Biochemist: The target is a large polyvalent protein associated domain-containing protein from Oscillospiraceae, possibly just one domain of it: MILTINEDAYRFKTLSEFKSSMSRGGDVEFKWKGTDYTLSSIWPNEKMKFSIGPCTRVEKDCTVYDTVDELLEYKVGGDRLRDIITQAEIIDRTL

The starting nanobody, numbered sequentially: QVQLVESGGGLVQAGGSLRLSCAASGAVRSLAVVTWFRQAPGKEREFVAAVYLRSGITTYLPSVKGRFTISRDNAKNTVYLQMSSLKPEDTAVYYCGGQKLGLKPIEENVDYWGQGTQVTVSS

The predicted pose of the binder on its target:
Amino acid sequence: MILTINEDAYRFKTLSEFKSSMSRGGDVEFKWKGTDYTLSSIWPNEKMKFSIGPCTRVEKDCTVYDTVDELLEYKVGGDRLRDIITQAEIIDRTL
Amino acid sequence: QVQLVESGGGLVQAGGSLRLSCAASGAVRSLAVVTWFRQAPGKEREFVAAVYLRSGITTYLPSVKGRFTISRDNAKNTVYLQMSSLKPEDTAVYYCGGQKLGLKPIEENVDYWGQGTQVTVSS
């Protein structure tokens, strides 16, 4: 995997940076082990929640978490999101 | 940098249906949420429905849930509001709003507004 200058600007350098981005309503599209994933801040009711899943357009394929800490335990191809998000290829994200 | 244009409004009898469209152009990949609001004469603008563009997750004002359906067509950069079982109290100008952030879909968080389309439901 080769990062470009624009992908370096998108990269999350730390978990703290990732958590901050999500808490302020950030969206992320990333690739890991050949699969694209979407990750979104959402408000399905009166509380912010976090949705993640493979890049399909079907709501049923997304997992929804109440907190960023729970989101970070999501398994991306067998790897925890917390362990890979700072290394993953970020296709696009909220800056 | 995003332009939103609503269409599909009009006059309809109670019990009827309309489909509103919100067409987005410009930097459309920057949008996280598209939300429909409505404003009846003399009333505050109120939330109707929202769709989170990447996940497809939707939310609805309770009084329209089951009657209205928000959907997206990412190929056309268009969000629809299918309105069924329309009532005179649904009469309003309907606006689409676009948010760059996945924050609560309230008008204070909207970054881009359309100009609105009138829906009139007669008895």

How does it sit?

Structural biologist: All structures and effects here are computed predictions, unconfirmed by experiment. In CDR1, R29 forms salt bridges with target E29 and D92. In CDR2, R54 pairs with target D27 and D92, while Y52, I57 and T59 lie against the target's I42 to P44 stretch. In CDR3, G102 bonds to target G25, and K104 reaches target W43 and E46.

Biochemist: What about R54K with S55H? R54 also leans on target T38, while S55 only grazes the target around S51.

Structural biologist: Predicted affinity is lower. H55 rests on target S51, but K54 keeps only the T38 contact. The lost salt bridges may be responsible, though neither mutation is isolated.

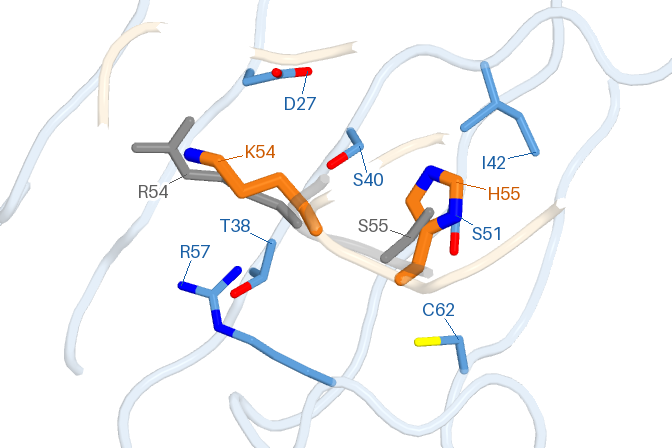
R54K and S55H near target D27, T38 and S51, with old side chains gray, new ones orange and target residues blue. In every panel, a dashed line is a polar contact in that particular model; a bond that most other predictions lack is treated as absent in the text.

Biochemist: And L101D? This CDR3 leucine brushes target R24, G25 and T94.

Structural biologist: That is expected to hurt. The aspartate brushes the same residues, and G102 gains a backbone hydrogen bond to target W43. No salt bridge forms with R24, so the charge may be partly shielded from water without compensation.

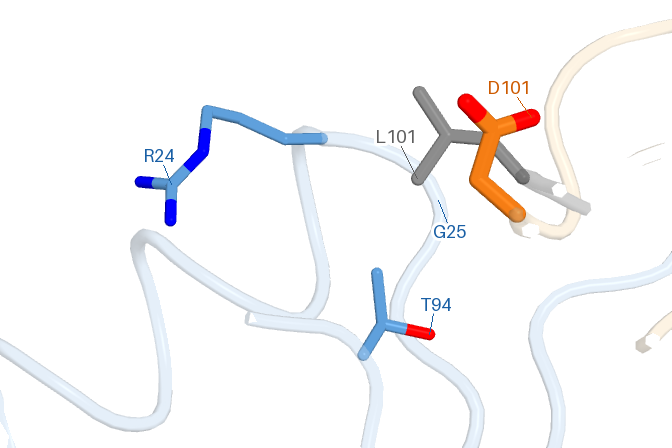
L101D beside target R24, G25 and T94.

Biochemist: G56M, in CDR2? The glycine hardly reaches target E59.

Structural biologist: The predicted effect is positive, and this mutant becomes the baseline. Methionine lies against target R57, probably adding nonpolar contact along the arginine's long side chain.

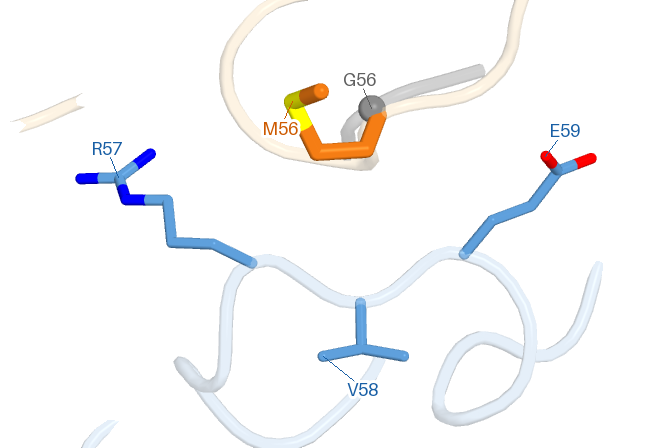
G56M with target R57, V58 and E59.

Biochemist: T59L replaces the threonine resting on target P44. What happens?

Structural biologist: Predicted affinity is much lower. Leucine still touches P44, but R54 loses its bridge to target D92, and I57 leaves target I42. The larger side chain may displace CDR2.

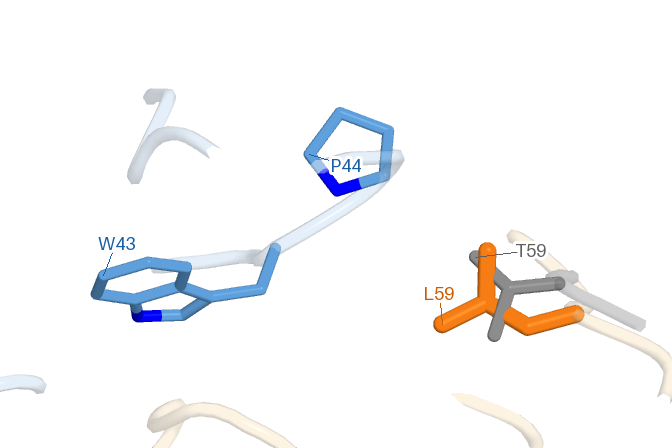
T59L beside target W43 and P44.

Biochemist: How about L53Y with T58S? L53 skims target R57, and T58 has no consistent partner.

Structural biologist: The pair is predicted to be tolerated, with no real change, so the baseline stays. Y53 makes no lasting contact and S58 grazes target E59. Target W43 gains a hydrogen bond from G102 but loses Y52's packing. Both mutated positions seem peripheral.

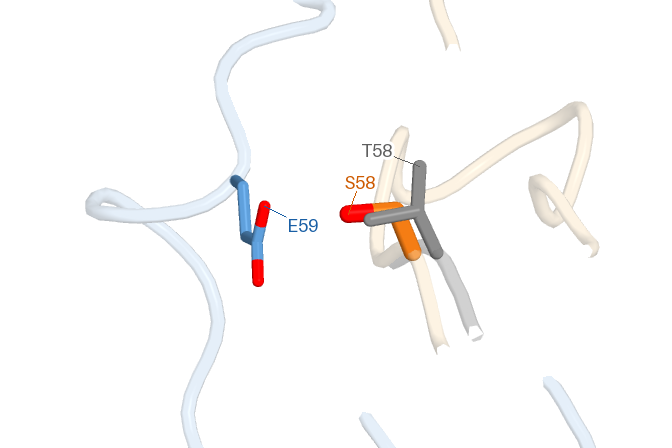
T58S near target E59.

Biochemist: And R54L? The arginine lies on target D27 and T38 and bridges to D27 and D92.

Structural biologist: It is predicted to be very damaging. Leucine keeps the packing but loses both salt bridges, presumably leaving those acidic groups short of a polar partner.

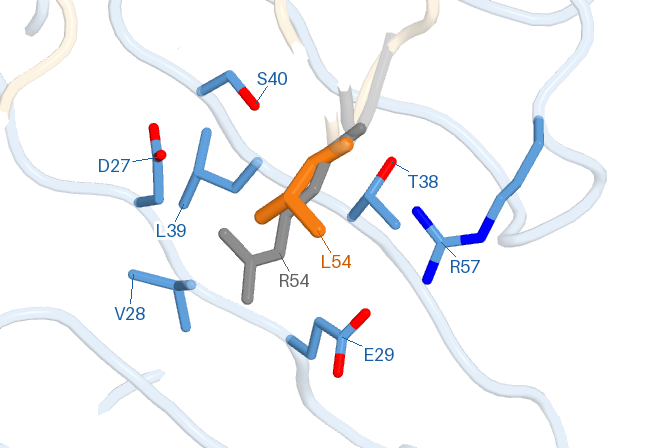
R54L with target D27, E29 and T38.

Biochemist: P105L, in CDR3? The proline only just meets target W43.

Structural biologist: This is expected to help, and it joins G56M in the baseline. Leucine settles against the tryptophan, a plausible hydrophobic gain, although Y52 stops packing there. Hydrogen bonds also appear from T59 to the target's P44 backbone and from G102's backbone to W43.

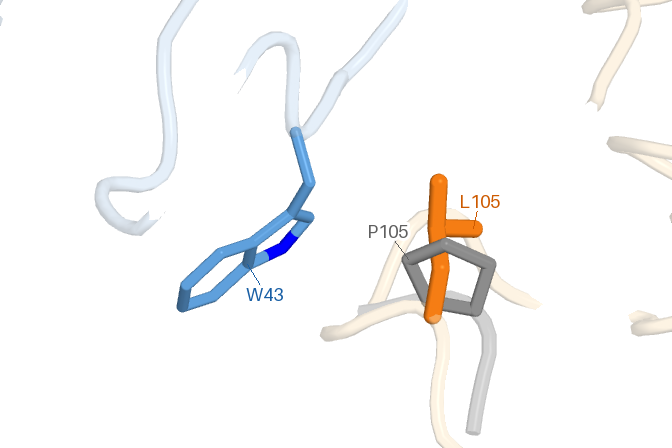
P105L beside target W43.

Biochemist: What of R54M with K104Y? R54 has its salt bridges and now a backbone hydrogen bond to target R57. K104 lies on target W43 and pairs with E46.

Structural biologist: The predicted effect is strongly negative. The mutant has no reliable pose, so its contacts can't be read. Removing positive charge at both acidic sites is a possible cause, but I can't divide the blame.

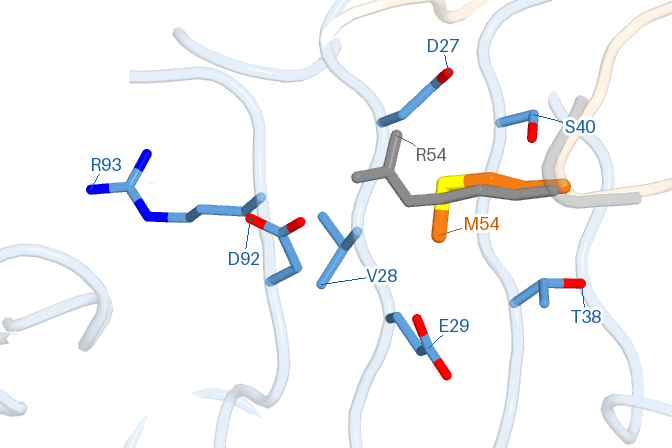
R54M near target D27, E29, T38 and D92.

Biochemist: G102Y? The glycine's backbone hydrogen-bonds to target G25 and W43.

Structural biologist: Predicted affinity is far lower. Tyrosine reaches target D27, S40 and S41 and keeps the W43 bond, but the G25 bond goes. L101 also leaves G25, and R54 leaves target T38. The ring probably prevents the loop's close approach.

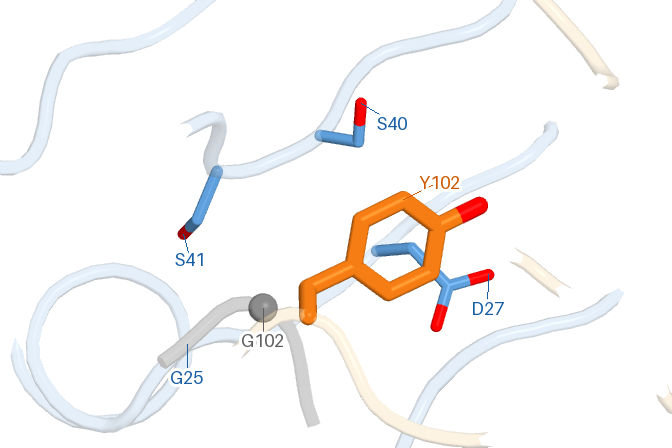
G102Y among target G25, D27, S40 and S41.

Biochemist: And T59F with L105V? T59 bonds to the target's P44 backbone, and L105 rests on target W43.

Structural biologist: Together they are expected to hurt badly. Phenylalanine touches P44 but cannot supply the hydrogen bond, and the shorter valine loses steady contact with the target. Either loss could matter.

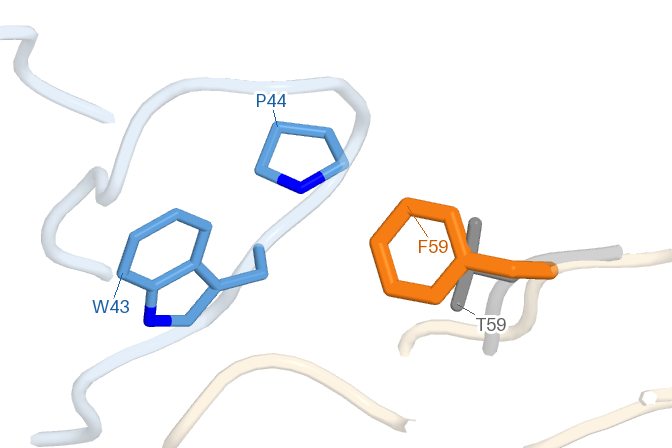
T59F beside target W43 and P44.

Biochemist: What about A32S with R54L? A32, in CDR1, barely reaches target D27, while R54 bridges to D27 and D92 and contacts T38 and R57.

Structural biologist: The combination is predicted to be advantageous, and both enter the baseline. S32 hydrogen-bonds to D27, while L54 lies across target D27, E29 and T38. R54L alone was predicted to be very damaging, so serine may replace arginine as D27's polar partner. That earlier mutant also lacked P105L, however, and there is no A32S-only comparison.

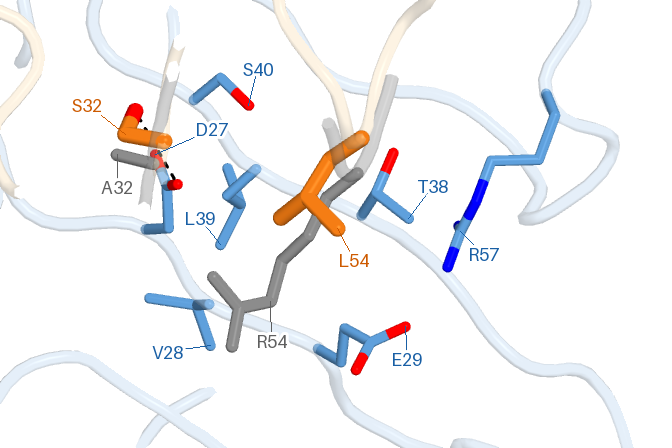
A32S and R54L with target D27, E29 and T38.

Biochemist: G102H, where glycine holds those backbone bonds to target G25 and W43?

Structural biologist: The predicted effect is negative, and large. Histidine keeps the W43 bond and adds bonds to target D27 and the S41 backbone. Yet the G25 bond disappears, along with L101's packing there, S32's bond to D27 and R29's bridge to target D92. As with tyrosine, bulk seems to disrupt more than it adds.

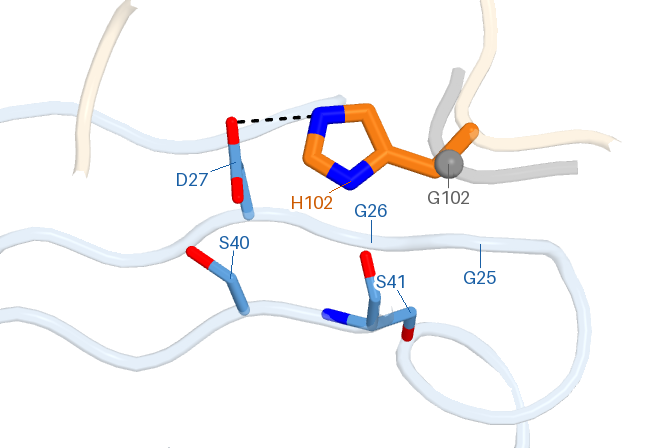
G102H among target G25, D27, S40 and S41.

Biochemist: L54F? The leucine covers target D27, E29 and T38.

Structural biologist: Predicted affinity is lower. Phenylalanine trades E29 for target V28 and adds a backbone hydrogen bond to T38. The contacts don't clearly explain the drop.

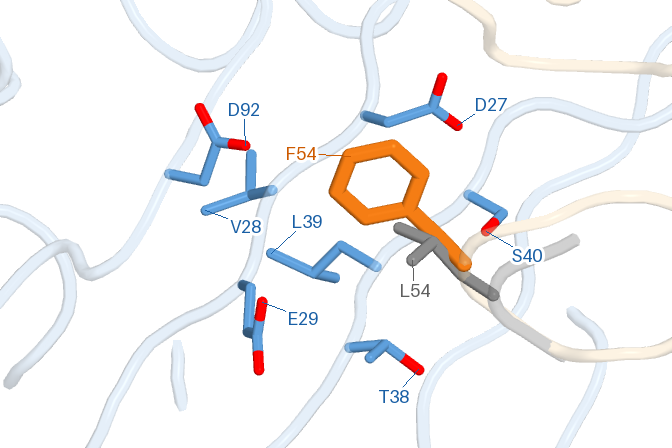
L54F with target D27, V28, E29 and T38.

Biochemist: And Y52V? The tyrosine lies on target I42 and hydrogen-bonds to the W43 backbone.

Structural biologist: That is predicted to be severely damaging, and no dependable pose emerges. Valine has neither the reach nor the hydroxyl, so it probably removes an anchor.

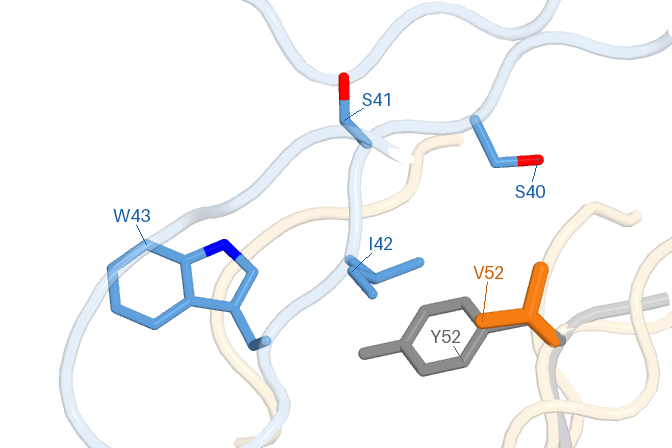
Y52V, drawn in the baseline's pose, near target I42 and W43.

Biochemist: How about S32G with Y52F? S32 bonds to target D27, and Y52 engages target I42 and W43.

Structural biologist: Expect these to hurt greatly, with the placement again uncertain. The aromatic ring remains but both hydroxyls are gone. That suggests their hydrogen bonds matter, without showing which matters more.

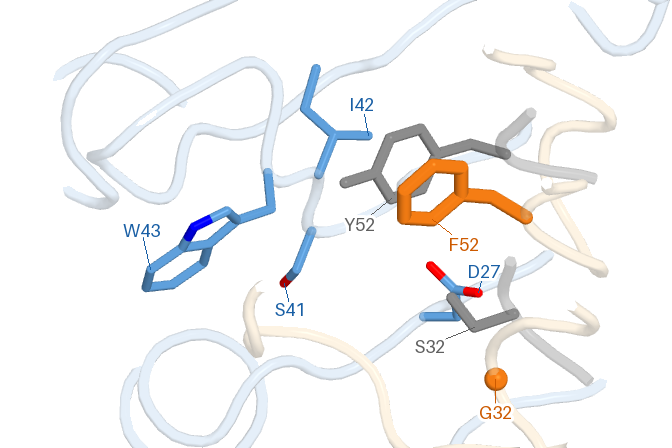
S32G and Y52F near target D27, I42 and W43.

Biochemist: S55N? The serine now shares a backbone hydrogen bond with target E59.

Structural biologist: Predicted affinity is essentially unchanged, and the baseline stays. Asparagine instead bonds to target S51 and touches C62, while R29 loses its bridge to target D92. The gains and losses may cancel.

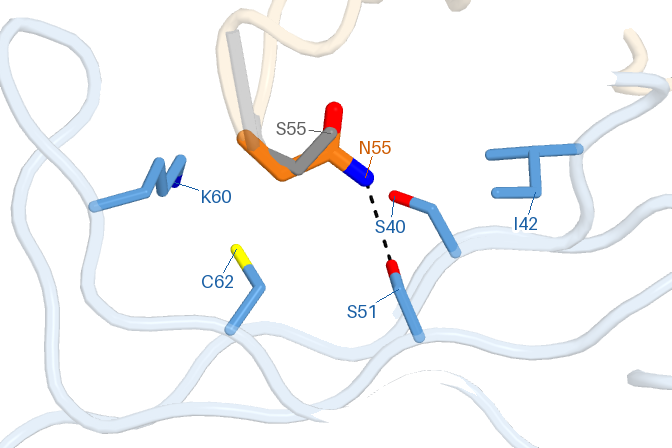
S55N near target S51 and C62.

Biochemist: Which design comes out best overall?

Structural biologist: The one carrying A32S, R54L, G56M and P105L, with a confidently modelled interface and much higher predicted affinity than the start: QVQLVESGGGLVQAGGSLRLSCAASGAVRSLSVVTWFRQAPGKEREFVAAVYLLSMITTYLPSVKGRFTISRDNAKNTVYLQMSSLKPEDTAVYYCGGQKLGLKLIEENVDYWGQGTQVTVSS

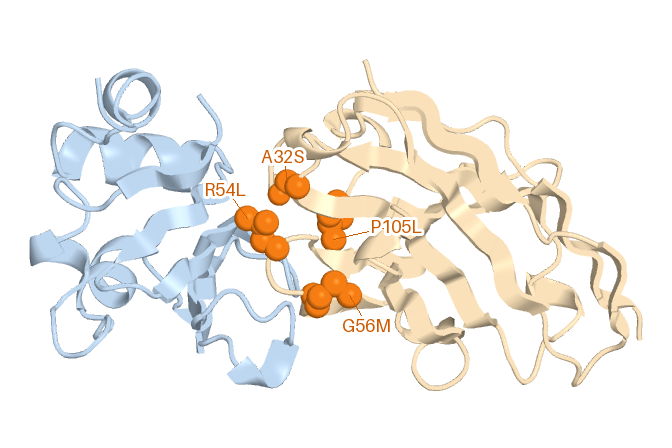
The final complex, with the target pale blue, the binder pale orange and the changed side chains as orange spheres.

Biochemist: So what does this target want from a binder?

Structural biologist: The predictions favor polar partners for its acidic residues: binder S32 for D27, R29 for D92 and K104 for E46. Along the target's I42 to P44 stretch, they favor tyrosine at binder 52 and threonine at 59, both able to bond to backbone, with I57 packing alongside. Glycine at binder 102 appears to let CDR3 lie close to target G25.

Flexible hydrophobic side chains are favored at binder 56, against target R57, and at 105, although L105's contact with target W43 is not prominent in the final model. Leucine suits binder 54 in the company of S32; otherwise arginine is preferred.

The predictions argue against rings at binder 102, large hydrophobic residues at 59, aspartate at 101, phenylalanine at 54, shrinking Y52, and leaving target D27 without a polar partner.